Binding a nucleotidyltransferase domain with a nanobody

The target is a nucleotidyltransferase domain-containing protein from a Clostridiales bacterium.

Target sequence: MMQCSCAKLLLEGGTCMPTVEAIRDAVNSLKSAYALRKVDIFGSYAEGRATPQSDLDLLVEFEKTGVSLIRLNALKYALEDALGLPVDIVHAPLPADSMIRPEKVVRVL

Starting nanobody, the binder: DVQLQESGGGLVQAGGSLRLSCAASGSTSSIFTMGWWRQAPGKEREFVARINYRGSIRLADSVKGRFTISIDSAENTLALQMNRLKPEDTAVYYCFAGNGLVYWGQGTQVTVSS

Structure prediction before any mutation:
């Protein structure tokens, strides 16, 4: 079975995407620093339709409310440093009137 | 585990150039991204540049047009070409690599004199 390979520093694979396990590793490594309570993948990665051009969509619940925009951006960039792709963070729990209605989620934290 | 070793730092006059290199070893087959951060004395670490598995490059605004990030496939290393250096570029430059976890090198000093 062909593995996703970024050998020889990133360019050999052509179709290399982070796995759910790599996403889980990244999220768990940042749990304490960002006070993460619960993190779900949604969107194309959760639905099995992600391509190498897909962004990663995450629903994130924090231990505390009122997380600053600066801290949210820091988390986004920390995940991008770990995974190499753009990450979209959506605060959970979703409000009742949210336009976001994920049909499937994959829990990573 | 991934091990990173930077080289190429040094002292240079303003307007000059340096080329930093970062060699990766260990479990390198799953690296999704590599790049550089820097830290000047008394300041927080600052993002400089990264390249990802798709060949997409991001540069900090402060270095756009002056720095170029690339992968040297012949040497199997990450490179940062730094041109038109300014005193404010003085910092320790750290290579990083991400495979889900983030690994850091020990850093290399870049000093730009006026």

The site spans the target's N-terminal segment, the helix around Ala22, and the helix and loop running from Lys76 to Pro86. Both chains are numbered sequentially, without antibody conventions. All structures and binding effects are computed, and none has been tested experimentally. Each trial modifies the running best, initially the starting nanobody.

1. Binder Asn52, in CDR2, packs against target Gly84 and hydrogen-bonds to its backbone. Which way does N52L move binding?

Result: Sharply downward, in the prediction. No reliable pose emerges. Leucine's side chain cannot hydrogen-bond, which this position may require.

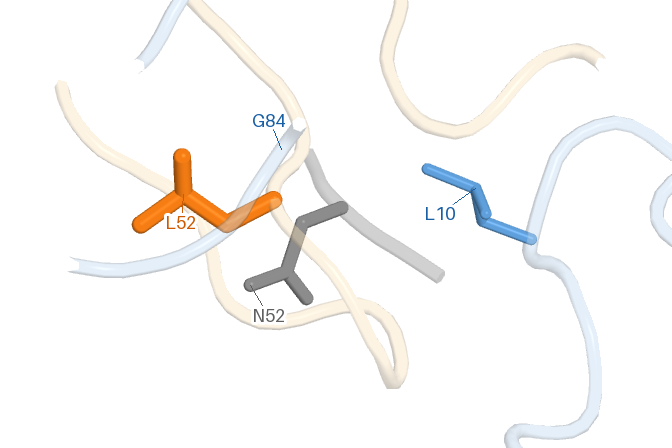
N52L near target Leu10 and Gly84, with the old side chain gray, the new one orange and target residues blue. Dashes in these pictures mark polar contacts in a single prediction; a bond that most other predictions lack is treated as absent in the text.

2. In binder CDR3, Gly98 grazes target Asp81 and Ala82, Asn99 makes a backbone hydrogen bond to Ala82, and Gly100 makes them to Ala26 and Ala82. Is G98T/N99F/G100L worth pursuing?

Result: No, predicted binding is far worse, and the pose is uncertain. Added bulk may keep the backbones apart, though no single replacement can be blamed.

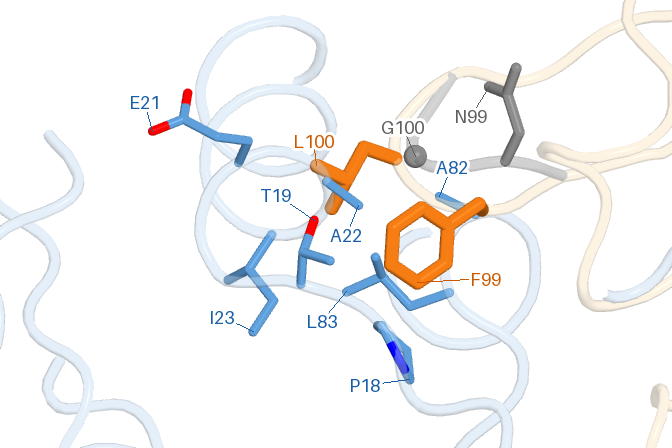
N99F/G100L overlaid on the earlier pose, near target Ala22, Ala82 and Leu83.

3. Binder Ile31, in CDR1, packs against target Leu10. Is I31K good or bad for binding?

Result: Very bad, as modelled, with no dependable pose. A charged side chain probably suits this hydrophobic contact poorly.

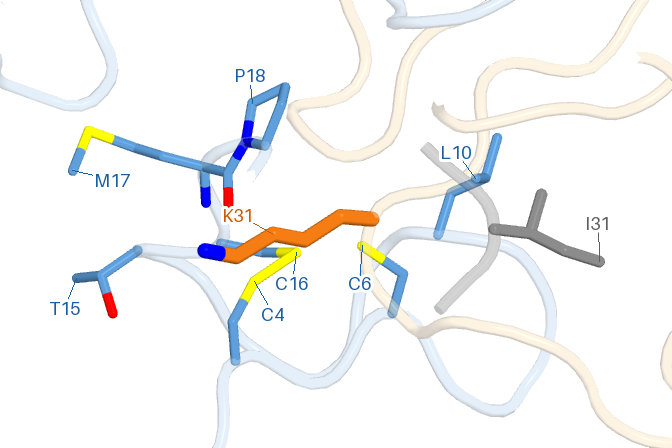
I31K overlaid on the earlier pose, near target Leu10, Cys16 and Met17.

4. Binder Phe32, in CDR1, rests on target Pro18, Ala22 and Leu83, while Gly55 in CDR2 has no stable contact. What is expected of F32I/G55H?

Result: Probably diminished binding. Ile32 touches target Met2, Leu83 and Gly84, and His55 finds no steady partner. Binder Arg50 gains a salt bridge to target Asp81, but binder Asn99 loses its backbone bond. Isoleucine may lack the ring's reach toward Pro18 and Ala22.

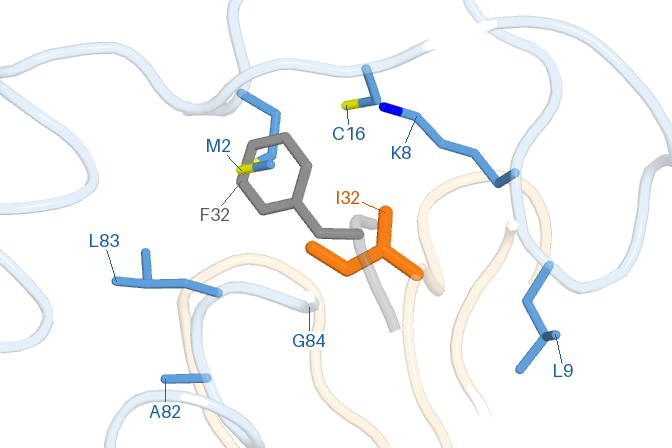
F32I near target Met2, Leu83 and Gly84.

5. Binder Gly98 only brushes target Asp81 and Ala82. What does G98N do to the interaction?

Result: It is predicted to loosen it greatly, leaving no credible pose. Glycine's smallness or flexibility probably matters despite its scant contact.

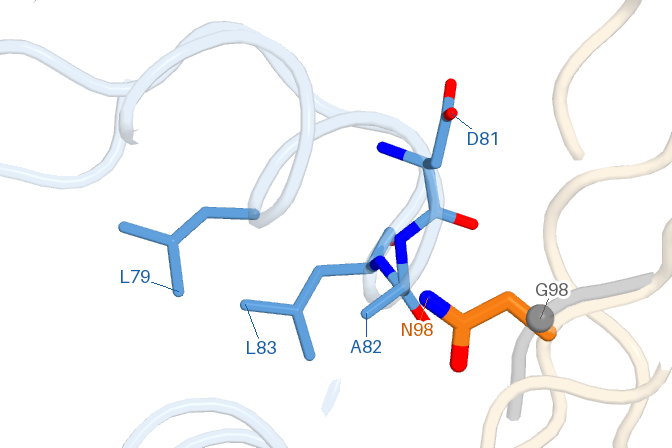
G98N overlaid on the earlier pose, near target Asp81, Ala82 and Leu83.

6. Binder Phe96, at the base of CDR3, packs against target Asp81. Does F96H help or hurt?

Result: It helps in the model, and becomes the running best. His96 scarcely meets Asp81, which also loses packing from binder Thr33 and a hydrogen bond from binder Trp37. However, binder Arg50 and Arg54 gain salt bridges to target Asp81 and Asp55 respectively, so the benefit may be indirect.

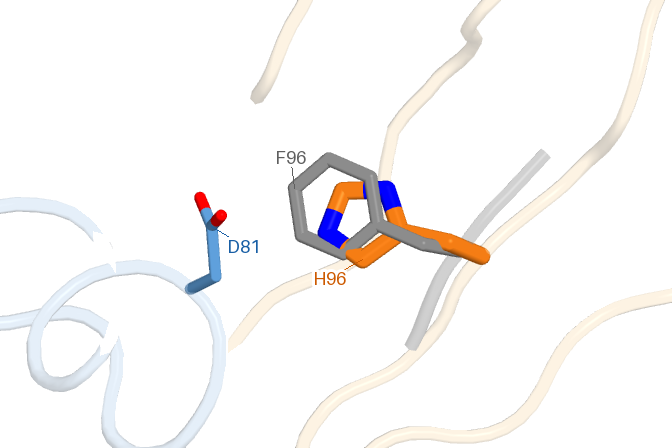
F96H beside target Asp81.

7. In binder CDR1, Thr28 grazes target Leu10, Ser29 skims Leu10 through Thr15, and Ile31 packs on Leu10. Which way does T28S/S29L/I31E move binding?

Result: Steeply downward, by prediction, without a trustworthy pose. Charge at position 31 is again a suspect, but is not isolated.

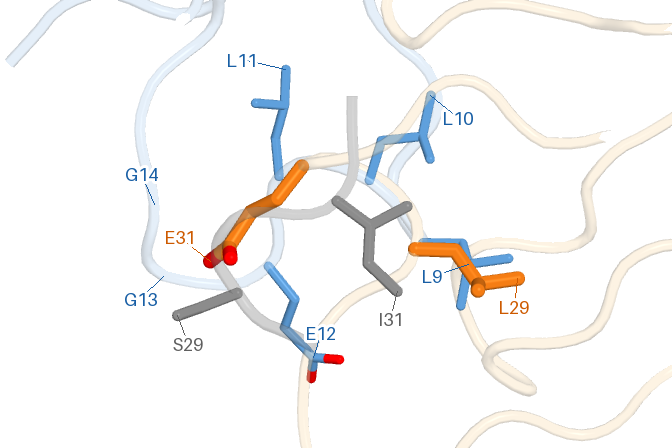
S29L/I31E overlaid on the earlier pose, near target Leu9 through Gly14.

8. Binder Arg58, in CDR2, now makes only slight contact with target Glu80. Is R58L worth pursuing?

Result: Not for binding, which is predicted to stay about the same, so arginine remains. Leu58 has no lasting contact, and apparently little is lost.

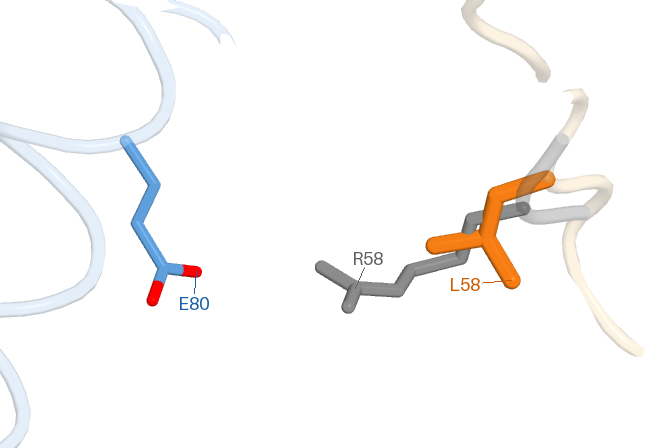
R58L beside target Glu80.

9. Binder Phe32 packs on target Met17, Pro18, Ala22 and Leu83. Binder Arg54, in CDR2, hydrogen-bonds to the target backbone from Pro52 to Ser54 and pairs with Asp55, while binder Gly100 bonds to Ala26 and Ala82. Is F32Q/R54H/G100V good or bad?

Result: Very bad for computed binding, with no settled pose. Polarity at 32 or crowding at 100 could be responsible, but the effects cannot be separated.

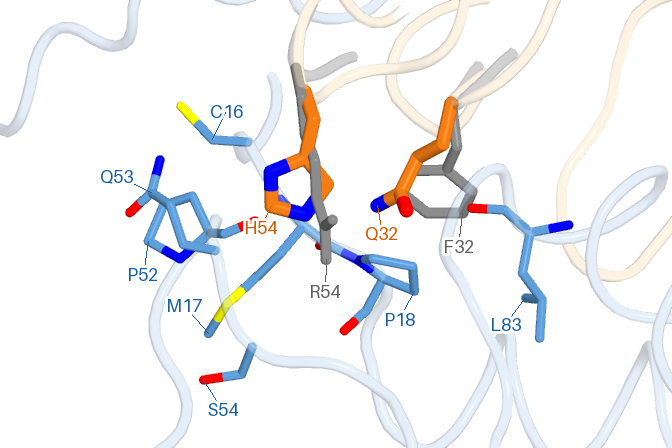
F32Q/R54H overlaid on the earlier pose, near target Pro18, Pro52, Gln53 and Leu83.

10. Binder Thr28 grazes target Leu10, binder Arg54 engages target Pro52 through Asp55, and binder Asn99 bonds to target Ala82. What is expected of T28I/R54Q/N99T?

Result: Probably improved binding, and all three carry forward. Ile28 packs on Leu10, Gln54 rests on Pro52 and Gln53 without the salt bridge, and Thr99 keeps the backbone bond. Extra hydrophobic contact may contribute, though the credit belongs to the set.

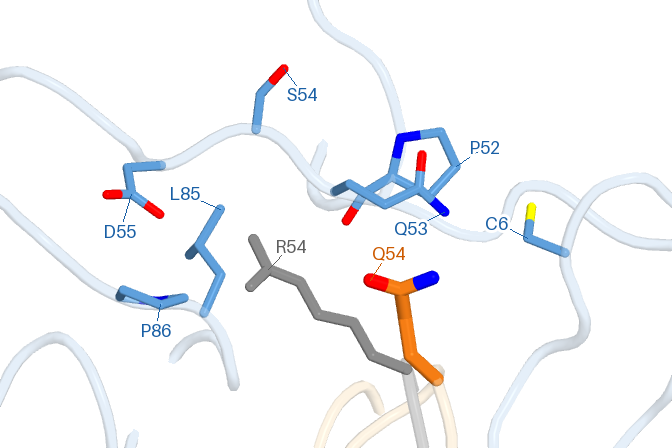
R54Q near target Pro52, Gln53, Ser54 and Asp55.

11. Binder Ile31 now lightly touches target Leu9 and Leu10. Binder Tyr53, in CDR2, packs on target Cys16, Met17, Pro18, Pro52 and Leu85, and hydrogen-bonds to Pro52's backbone. What does I31A/Y53F do to the interaction?

Result: It loosens the modelled interaction, and the pose shifts. Phe53 keeps the packing and adds Gly84 but loses the hydrogen bond. Ala31 only grazes Leu10, and binder Ile28 stops packing there. Either loss could matter.

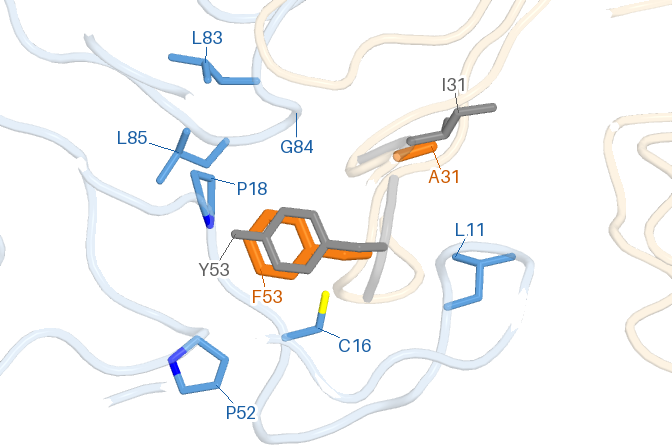
I31A/Y53F near target Leu11, Cys16, Pro18, Pro52 and Leu85.

12. Binder Ser29 now packs against target Leu11. Does S29G help or hurt?

Result: Neither, in the prediction, and serine stays. Gly29 just brushes target Lys8, and binder Tyr53 stops packing on target Pro52. These contacts seem dispensable.

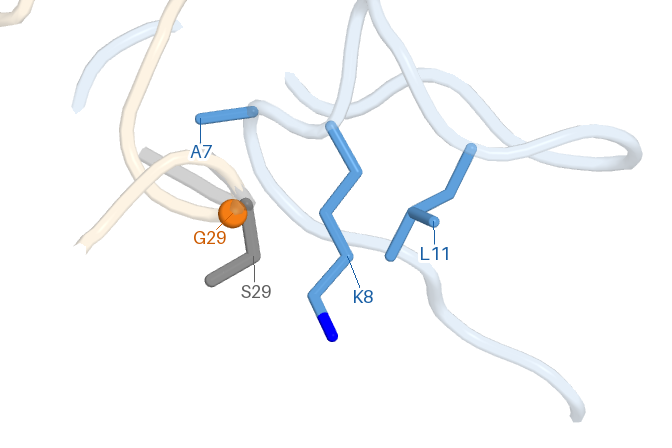
S29G near target Ala7, Lys8 and Leu11.

13. In CDR3, binder Gly100 bonds to the backbone of target Ala26 and Ala82, and binder Leu101 packs on target Asp25. Which way does G100P/L101I move binding?

Result: Far downward, as computed, with no convincing pose. Proline lacks a backbone NH and restricts the loop, a plausible cause, though Ile101 may contribute.

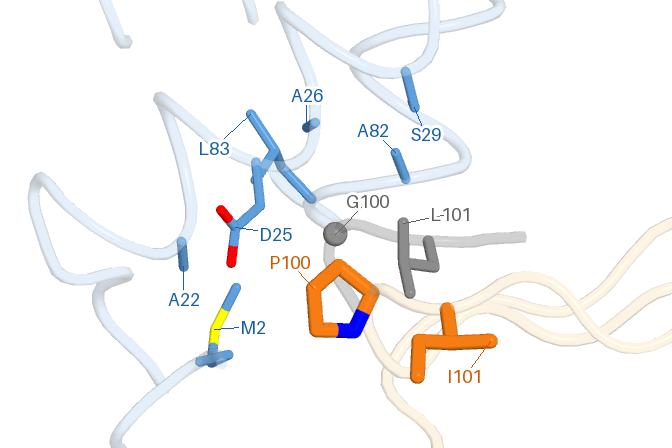
G100P/L101I near target Asp25, Ala26 and Ala82.

14. Binder Asn52 packs on and hydrogen-bonds to target Gly84, and binder His96 grazes target Asp81. Is N52Y/H96F worth pursuing?

Result: Yes, it is predicted to bind better and becomes the running best. Tyr52 hydrogen-bonds to Glu80 and packs on Glu80, Gly84, Leu85 and Pro86, while the restored Phe96 packs on Asp81. Binder Ile31 gains a backbone bond to target Leu9, though packing on target Pro52 is lost. Unlike leucine, tyrosine combines bulk with hydrogen bonding, which may explain the gain, but it is not tried alone.

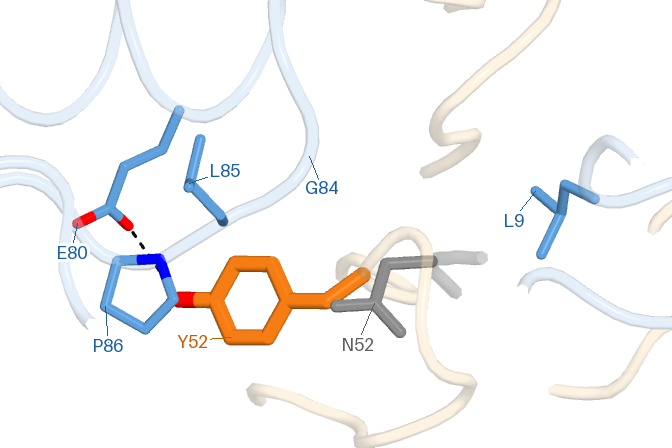
N52Y near target Glu80, Gly84, Leu85 and Pro86.

15. Binder Ser29 skims target Lys8 and Leu11, binder Phe32 packs on Lys8, Pro18, Ala22 and Leu83, and binder Gly100 bonds to Ala26 and Ala82. Is S29T/F32I/G100E good or bad?

Result: Very bad, by prediction, and no firm pose appears. Losing the ring or placing an acid near target Asp25 might be the cause.

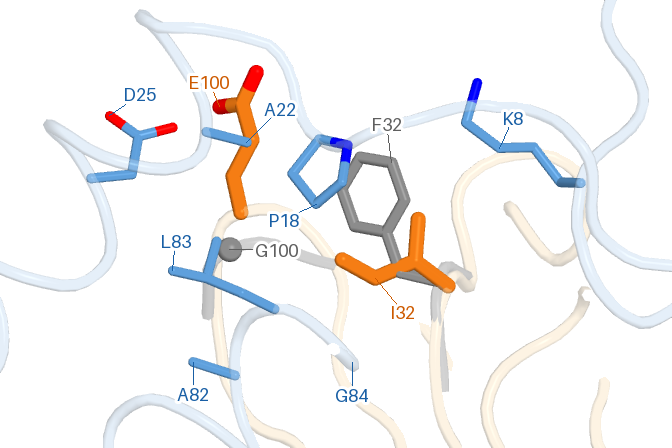
F32I/G100E overlaid on the earlier pose, near target Pro18, Ala22, Asp25 and Ala82.

16. Binder Ile28 packs on target Leu10, binder Met34 in CDR1 on Leu9 and Leu10, and binder Leu101 on Asp25. What is expected of I28L/M34E/L101F?

Result: Probably much diminished binding. Phe101 still packs on Asp25, but Leu28 only grazes target Ser5 and Cys6, and Glu34 only Ala7. Binder Ile31 loses its backbone bond. Glutamate beside the leucines is a likely, unisolated cause.

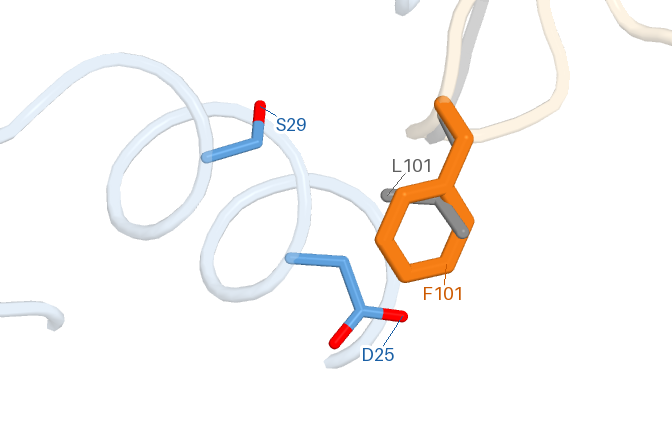
L101F near target Asp25 and Ser29.

The overall best comes from trial 14 and carries T28I/N52Y/R54Q/N99T, with Phe96 restored. It has a confidently modelled interface and is predicted to bind far better than the start.

Final sequence: DVQLQESGGGLVQAGGSLRLSCAASGSISSIFTMGWWRQAPGKEREFVARIYYQGSIRLADSVKGRFTISIDSAENTLALQMNRLKPEDTAVYYCFAGTGLVYWGQGTQVTVSS

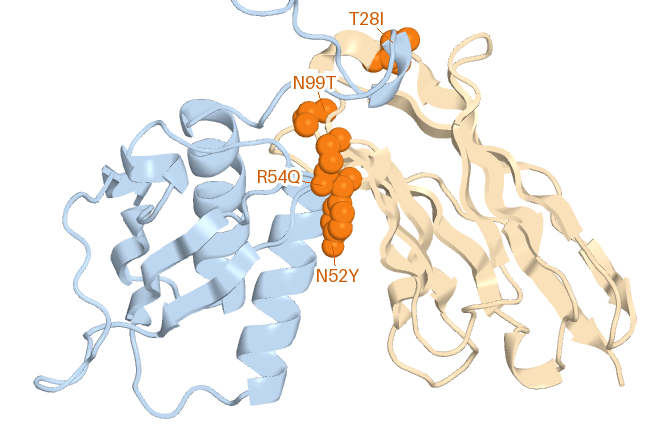
The final complex, with the target pale blue, the binder pale orange and side chains differing from the start as orange spheres.

The predictions favor hydrophobic binder residues (Ile28, Ile31, Met34 and framework Ile71) against target Leu9 and Leu10, and aromatics at 32 and 53 around target Pro18. Target Glu80 and Asp81 suit hydrogen-bond donors and positive charge, supplied by binder Tyr52, Trp37 and Arg50. Keeping binder Gly98 and Gly100 appears to let CDR3 meet the backbone of target Ala26 and Ala82. Binder Ser29 and Arg58 seem to contribute little. The predictions argue against leucine at 52, charge at 31 and a larger residue at 98 and, on evidence from combined replacements only, against charge at 34 or replacing Phe32 or Gly100.